# Designing a minibinder for a Flavobacterium TonB domain

The target is a TonB C-terminal domain-containing protein from Flavobacterium, and the sequence used may be just one of its domains. The site is a face of strands, bordered by loops and a short stretch of helix.

Target sequence: MKKLIALLLLFYATGAFSQSVATDVDNTIYDISVLDVKPSFSEGQEKLNFYINENGFAAQPKEKRNAKCFALFVVEKDGSLTDIKILGKSKVDARKSEGLIAMLQSLPKWNPGKRNGQQVRVLYVLPLGN

The starting binder is a helical protein of 84 residues: MSKKEEEKEERREELEWFLELIENAEKSSRPKDDAKYLAQIVVFLQPKTSRLYKFAKFIQKASPSEILKDLAEFKKLVKEDLKQ

Backbone model:
Amino acid sequence: MKKLIALLLLFYATGAFSQSVATDVDNTIYDISVLDVKPSFSEGQEKLNFYINENGFAAQPKEKRNAKCFALFVVEKDGSLTDIKILGKSKVDARKSEGLIAMLQSLPKWNPGKRNGQQVRVLYVLPLGN
Amino acid sequence: MSKKEEEKEERREELEWFLELIENAEKSSRPKDDAKYLAQIVVFLQPKTSRLYKFAKFIQKASPSEILKDLAEFKKLVKEDLKQ
């Protein structure tokens, strides 16, 4: 009886409420290392690199260690980006950072990450070179 | 400057940056939140065999109540690597 009621509540509870026994709303933000499918920009890496360059940053360096700064953001279950932060090894121009953030927010939605066949929230690291 | 000297200087600059990120997280109004970003940077840049990688993975799971203690230990590890 309680089990059946919990399943019915999960059916009516869309979004973060879709779980049994009310204990497993998965709001966890996952690391890319534990995913079955990594998030990706829906229009492909080359087009993402173009937008990065248009905002005054060098696109992903060949070696991660050559990155001058990093954009970190959450790729949500629906592919939207939240909590965008720019962290740099040296001072990053505030206008340049704001421009990159605005560009990232304006992009088409990303393909979300997946874990165990389920779309999950992922903390994504985008290295920027030069 | 030789390639070896460049690599050593790049490592030193990287470690100094990690130290800055840790110190910024310690001073933050939200140390656990800022520690998450710094830990992700370290995990991204360090090999999985590195003690810095392993401690960053631990930081990702640290509780908010323990985070300042854990950041202090992380800072100690980075400073030890800087001495080499």

Everything said here about structure and binding is computed, and none of it is measured.

At the start, the binder's second helix lies across the target's F70, L72, L123, V125 and P127, while its first helix reaches toward the target's R65 and L87 to K89. Each candidate makes one edit to the working design, meaning the best binder so far, and is compared with it.

## The second helix and the strand face

Q: If the binder carried Y37->W, would its predicted binding get stronger?

A: No, it would stay about the same. The binder's Y37 rests against the target's L72, K85 and L123 and hydrogen bonds to the backbone of D83. Tryptophan gives up that bond but spreads onto F73 and D83, while the binder's D34 loses its salt bridge to the target's K85. The gains and losses may cancel, and Y37 stays.

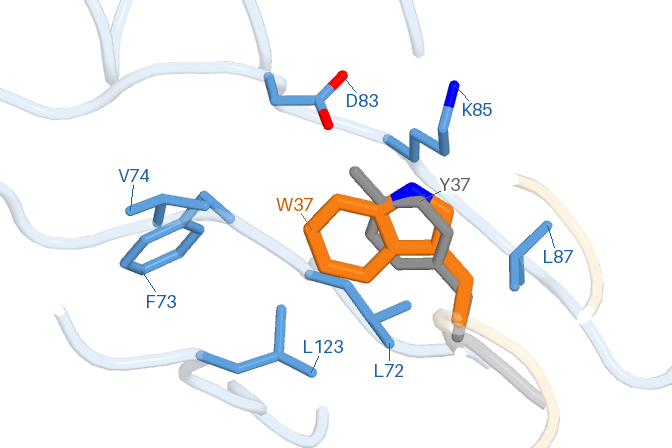
Y37->W near the target's L72, F73, D83, K85 and L123, with the old side chain gray, the new one orange and target residues blue. Here and below, any dashes link polar atoms that lie close in one sampled model; a bond that most other predictions lack is treated as absent in the text.

Q: Can the Y37->H candidate out-bind the working design?

A: No, it is predicted to tie. The smaller histidine still meets the target's L72 and K85, but not L123 or the D83 backbone. The binder's D34 and K36 also lose their contacts with the target's K85 and L123. Position 37 seems tolerant of ring size, and tyrosine remains.

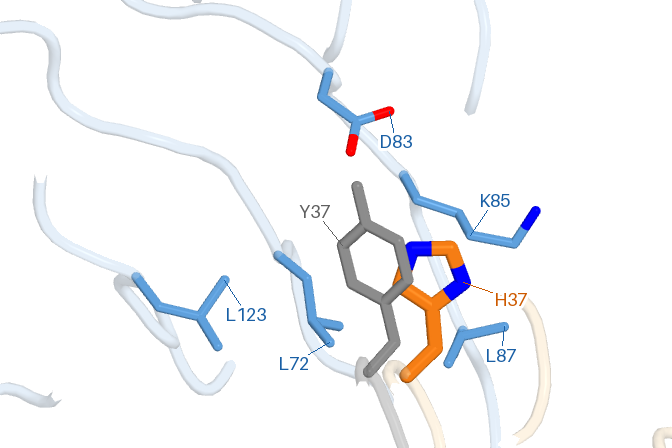
Y37->H beside the target's L72, D83, K85 and L123.

Q: Is binding to the target preserved in the I41->A candidate?

A: No, predicted binding is reduced. The binder's I41, in the second helix, sits against the target's hydrophobic F70 and L72. With alanine there is no reliable placement of the binder. A lone methyl group probably leaves this central patch underfilled, so I41 is kept.

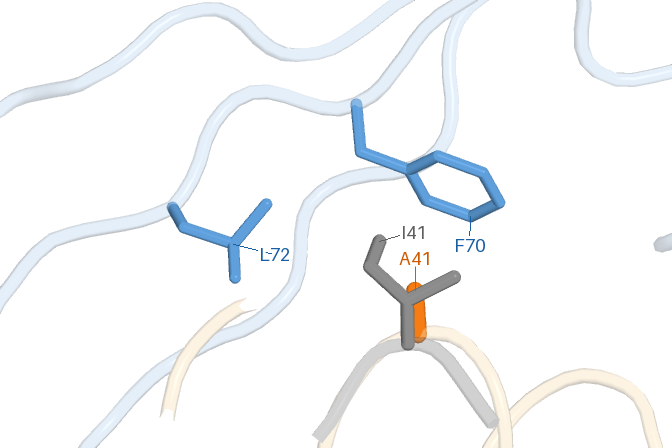
I41->A next to the target's F70 and L72.

Q: Is the F44->K candidate predicted to be the better binder?

A: Yes, it is predicted better and becomes the working design. Like the phenylalanine, lysine lies against the target's K64, F70, V125 and P127, and its backbone now hydrogen bonds to that of the target's R65. Lysine's long hydrocarbon stem can cover a nonpolar surface, and its flexibility may let the helix settle better than a rigid ring does.

The whole binder shifts. Its E14 forms a salt bridge with the target's K89, and its Y37 leaves K85 for V125 and a hydrogen bond to the F73 backbone. The binder's W17 and Q40 lose touch with the target's L87 and L72, respectively.

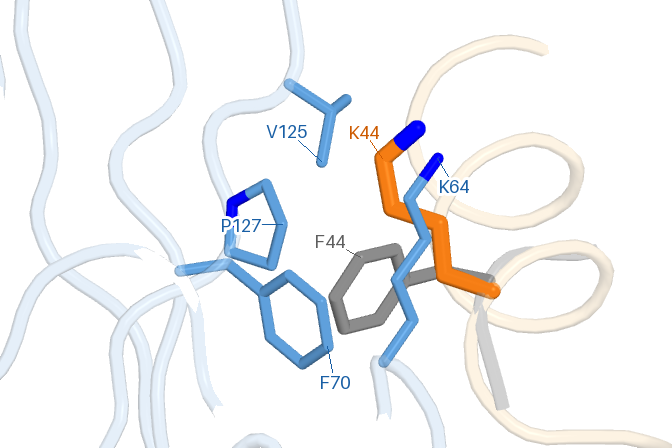
F44->K among the target's K64, F70, V125 and P127, with the old binder laid onto the new pose.

Q: After I41->Y, does the binder hold the target more or less avidly?

A: Far less avidly, by prediction. The binder's I41 now leans on the target's F70, and the tyrosine version finds no convincing pose. Since alanine also fares poorly, the space probably suits a medium-sized nonpolar side chain, with tyrosine too bulky or too polar. I41 stays.

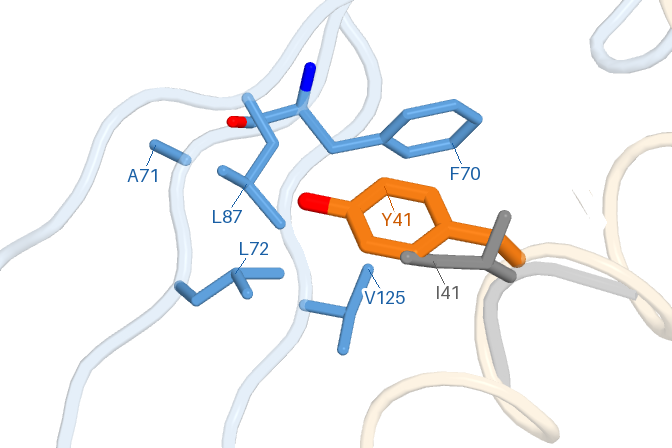
I41->Y near the target's F70, L72 and V125, with the candidate laid onto the earlier design's pose.

## The third helix and the end of the second

Q: If the binder carried K61->L, would its predicted binding get stronger?

A: No, it would weaken sharply. The binder's K61, in the third helix, only grazes the target's S33 and V34, yet with leucine the complex cannot be modelled with confidence. Such light contact does not explain so large an effect. The edit is dropped.

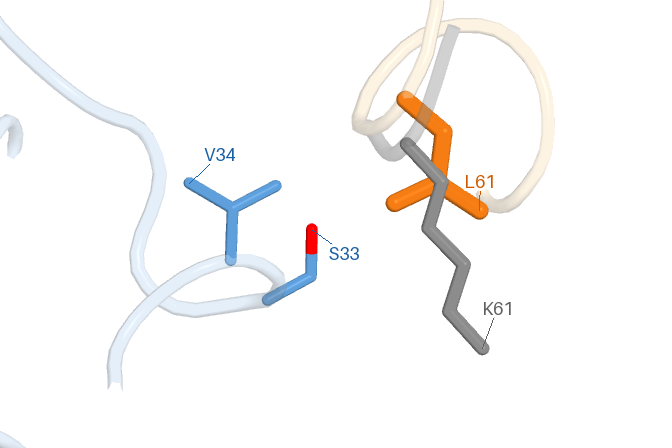
K61->L by the target's S33 and V34, with the candidate laid onto the earlier design's pose.

Q: Can the K44->E candidate out-bind the working design?

A: No, it is predicted to fall short. Glutamate makes a salt bridge with the target's K64 and still touches F70 and V125, but loses P127 and the backbone bond to R65. The binder's Y37 swings from the target's F73 and V125 back to D83 and K85. The binder's K36 gains a hydrogen bond to the target's I29 backbone, while its E14 parts from K89.

A shorter side chain ending in a carboxylate probably covers this nonpolar patch poorly, even with a charge partner nearby. K44 is retained.

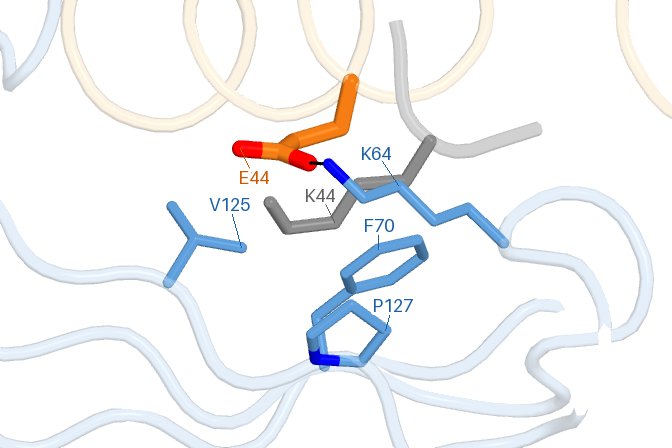
K44->E among the target's K64, F70, V125 and P127.

Q: Is binding to the target preserved in the L45->Y candidate?

A: No, it is greatly reduced in the prediction. The binder's L45, late in the second helix, nestles against the target's R65, F70 and K89. With tyrosine, no dependable pose emerges. The larger ring likely crowds this corner, and leucine stays.

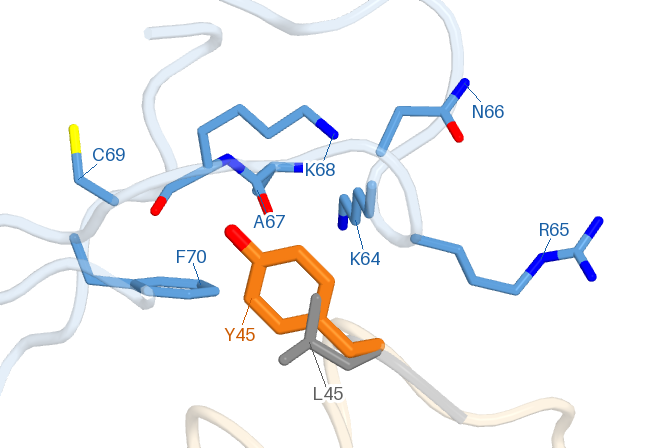
L45->Y near the target's K64 to F70 stretch, with the candidate laid onto the earlier design's pose.

Q: Is the K61->I candidate predicted to be the better binder?

A: No, it is predicted to be much worse. As with leucine, replacing the binder's lysine, which just brushes the target's S33 and V34, leaves the pose uncertain. This edge position may need a polar or charged residue, though the contacts do not show why. K61 remains.

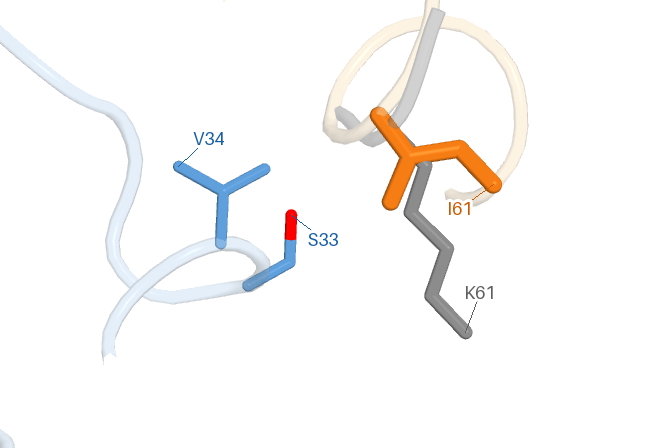
K61->I by the target's S33 and V34, with the candidate laid onto the earlier design's pose.

## The first helix and the surface around the target's F70

Q: After E14->K, does the binder hold the target more or less avidly?

A: Far less avidly, the modelling suggests. The binder's E14, in the first helix, forms a salt bridge with the target's K89, and the lysine candidate has no trustworthy pose. A positive charge here would probably be repelled by the target's K89 and nearby R65. The edit is discarded.

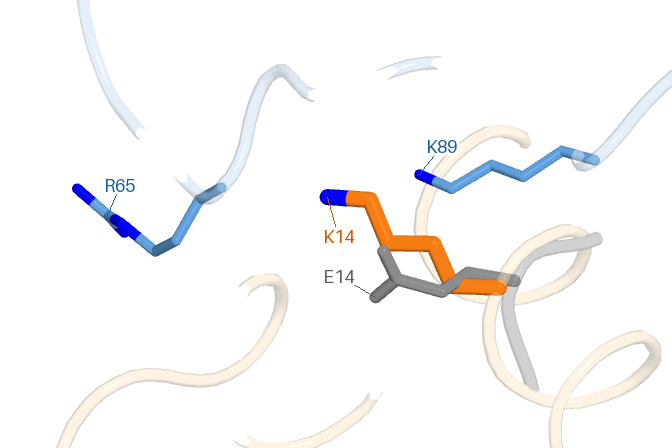
E14->K near the target's R65 and K89, with the candidate laid onto the earlier design's pose.

Q: If the binder carried E14->N, would its predicted binding get stronger?

A: Yes, it would, and N14 enters the working design. Asparagine replaces the salt bridge with a hydrogen bond to the target's K89, and the binder's E10 takes over as that lysine's charge partner. The binder's W17 regains the target's L87, while its L45 loses K89. Position 14 apparently needs no negative charge: a short hydrogen bond acceptor suits it, at least with an acidic neighbor at hand.

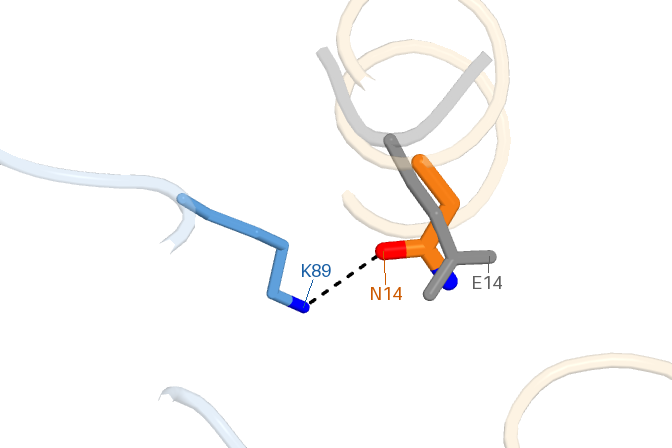
E14->N beside the target's K89.

Q: Can the K44->M candidate out-bind the working design?

A: Yes, it is predicted to, and M44 is carried forward. By this stage the binder's K44 touches the target's F70, V125 and P127. Methionine keeps these and restores both the K64 contact and the backbone hydrogen bond to R65. It is long and flexible like lysine but uncharged, which plausibly suits a nonpolar patch bordered by positive residues.

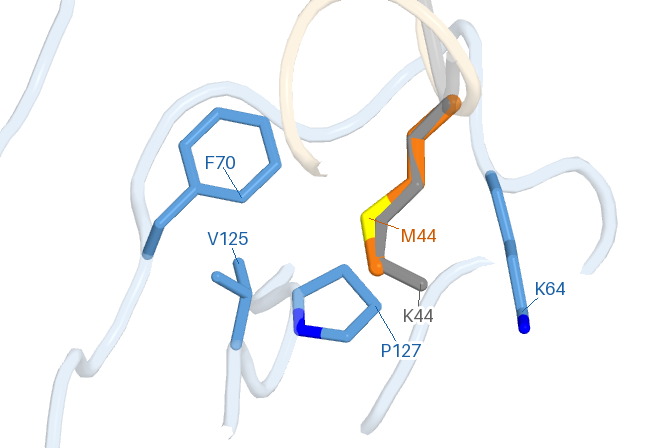
K44->M among the target's K64, F70, V125 and P127.

Q: Is binding to the target preserved in the W17->F candidate?

A: It is predicted to be preserved and improved, so F17 joins the working design. The binder's W17, in the first helix, covers the target's F70, L87, G88 and K89. Phenylalanine gives up only L87, while the binder's I41 gains the target's V125 and its L45 regains K89. The smaller ring may let the second helix sit more snugly.

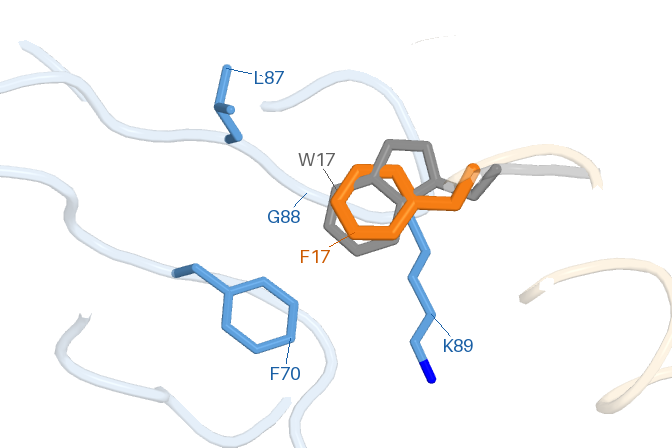
W17->F against the target's F70, L87, G88 and K89.

Q: Is the M44->F candidate predicted to be the better binder?

A: No, it is predicted far worse, and M44 stays. Restoring the original phenylalanine keeps the target's F70, V125 and P127 but loses K64, and the binder shifts. Its E13 and N14 leave the target's K89, where its E16 and E20 arrive instead, with E20 also bonding to the S90 backbone. The binder's D33 comes away from the target's L123.

Phenylalanine has now trailed both lysine and methionine at position 44, which suggests that a rigid ring there pushes the binder into a poorer pose.

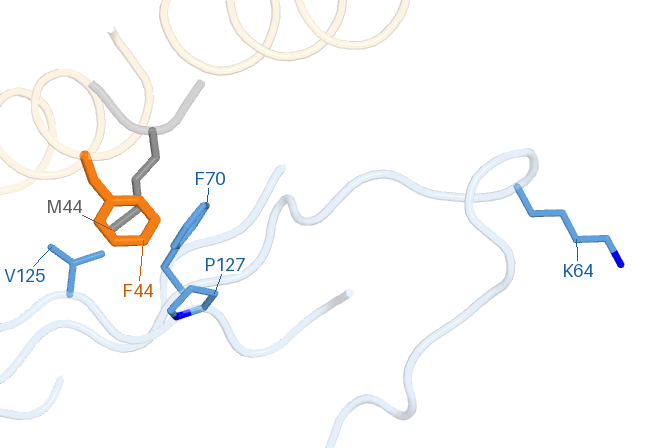
M44->F among the target's K64, F70, V125 and P127.

Q: After F17->L, does the binder hold the target more or less avidly?

A: Much less avidly, as computed. Leucine reaches the target's F70 but not the G88 and K89 that phenylalanine also covers. The binder's E13 and Q60 lose the target's K89 and S33, while its L21 and K36 pick up L87 and the I29 backbone. A flat ring probably matters for lying over the target's glycine, where the backbone is exposed. F17 is kept.

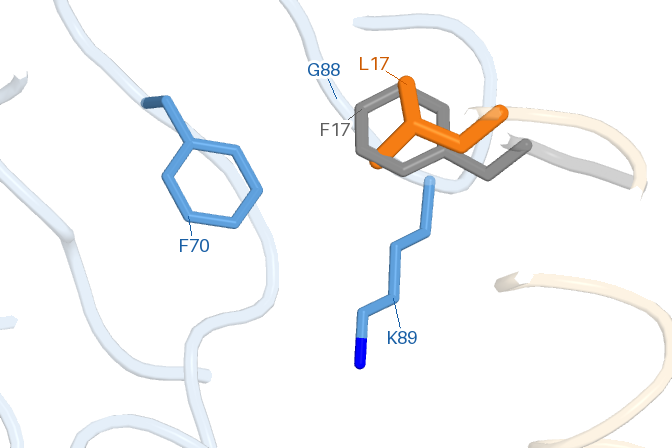
F17->L by the target's F70, G88 and K89.

## Positions off the contact surface

Q: If the binder carried Q46->M, would its predicted binding get stronger?

A: No, it would be about the same. Position 46 is in the binder's loop after the second helix, and neither side chain makes lasting contact with the target. The added hydrophobic group seems to have nothing to cover, so Q46 remains.

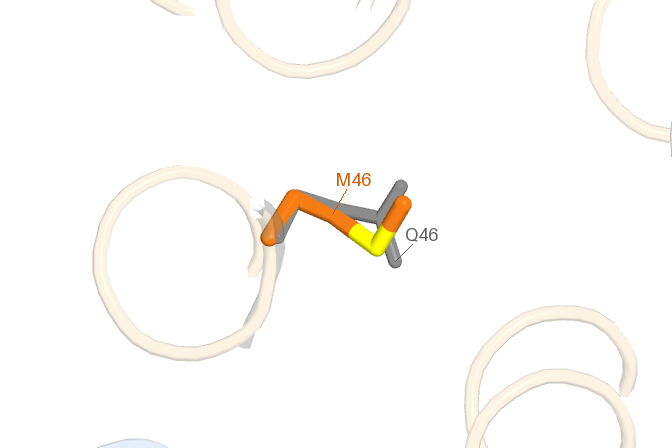
Q46->M, with no target residue close enough to be drawn.

Q: Can the N24->D candidate out-bind the working design?

A: No, the prediction is a tie. At this position in the binder's first helix, neither asparagine nor aspartate consistently meets the target. The new charge likely sits too far from a partner to matter, and N24 stays.

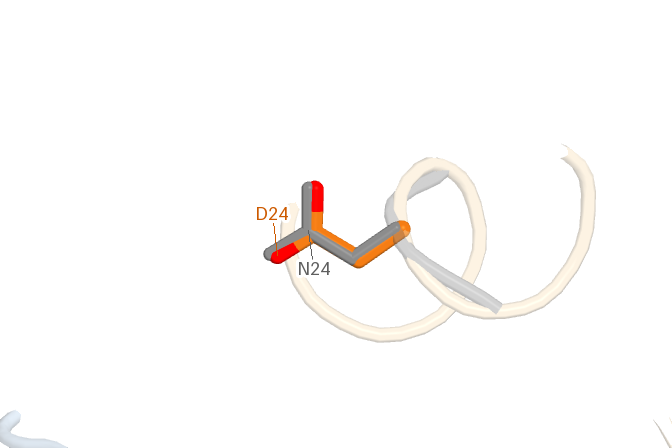
N24->D, with no target residue near enough to be drawn.

## What this target wants from a binder

The best design combines E14->N, W17->F and F44->M, the last reached by way of lysine. It is predicted to bind far better than the starting binder, with a confidently modelled interface.

Final sequence: MSKKEEEKEERRENLEFFLELIENAEKSSRPKDDAKYLAQIVVMLQPKTSRLYKFAKFIQKASPSEILKDLAEFKKLVKEDLKQ

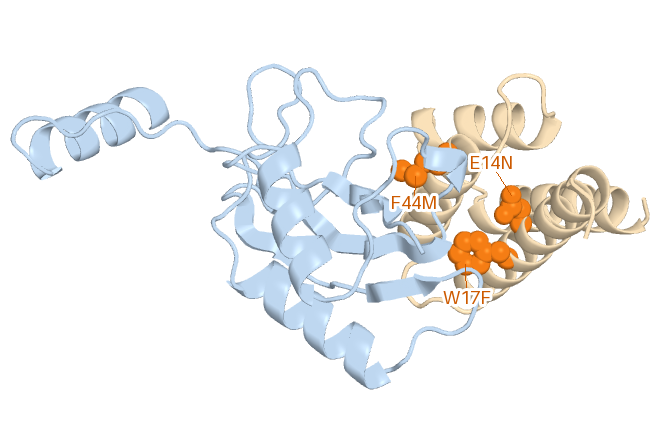
The final complex, with the target pale blue, the binder pale orange and the side chains that differ from the start as orange spheres.

The predictions favor close nonpolar coverage of the target's F70, supplied by the binder's F17, I41, M44 and L45. Position 17 does best with an aromatic ring, phenylalanine ahead of tryptophan. Position 44 does best with a long, flexible, uncharged chain reaching the target's K64, V125 and P127. Positions 41 and 45 favor medium-sized aliphatic side chains.

Around this core, the predictions favor a neutral hydrogen bond acceptor at binder position 14, facing the target's K89. The binder's Y37 and Q40 add hydrogen bonds to the target's strand backbone, although position 37 accepts other rings in the starting pose. The edits at binder positions 24 and 46 make little difference.

The models argue against lysine at binder position 14, leucine at 17, alanine at 41, tyrosine at 41 or 45, and phenylalanine or glutamate at 44. They also favor keeping the binder's K61 over leucine or isoleucine, despite how little it touches.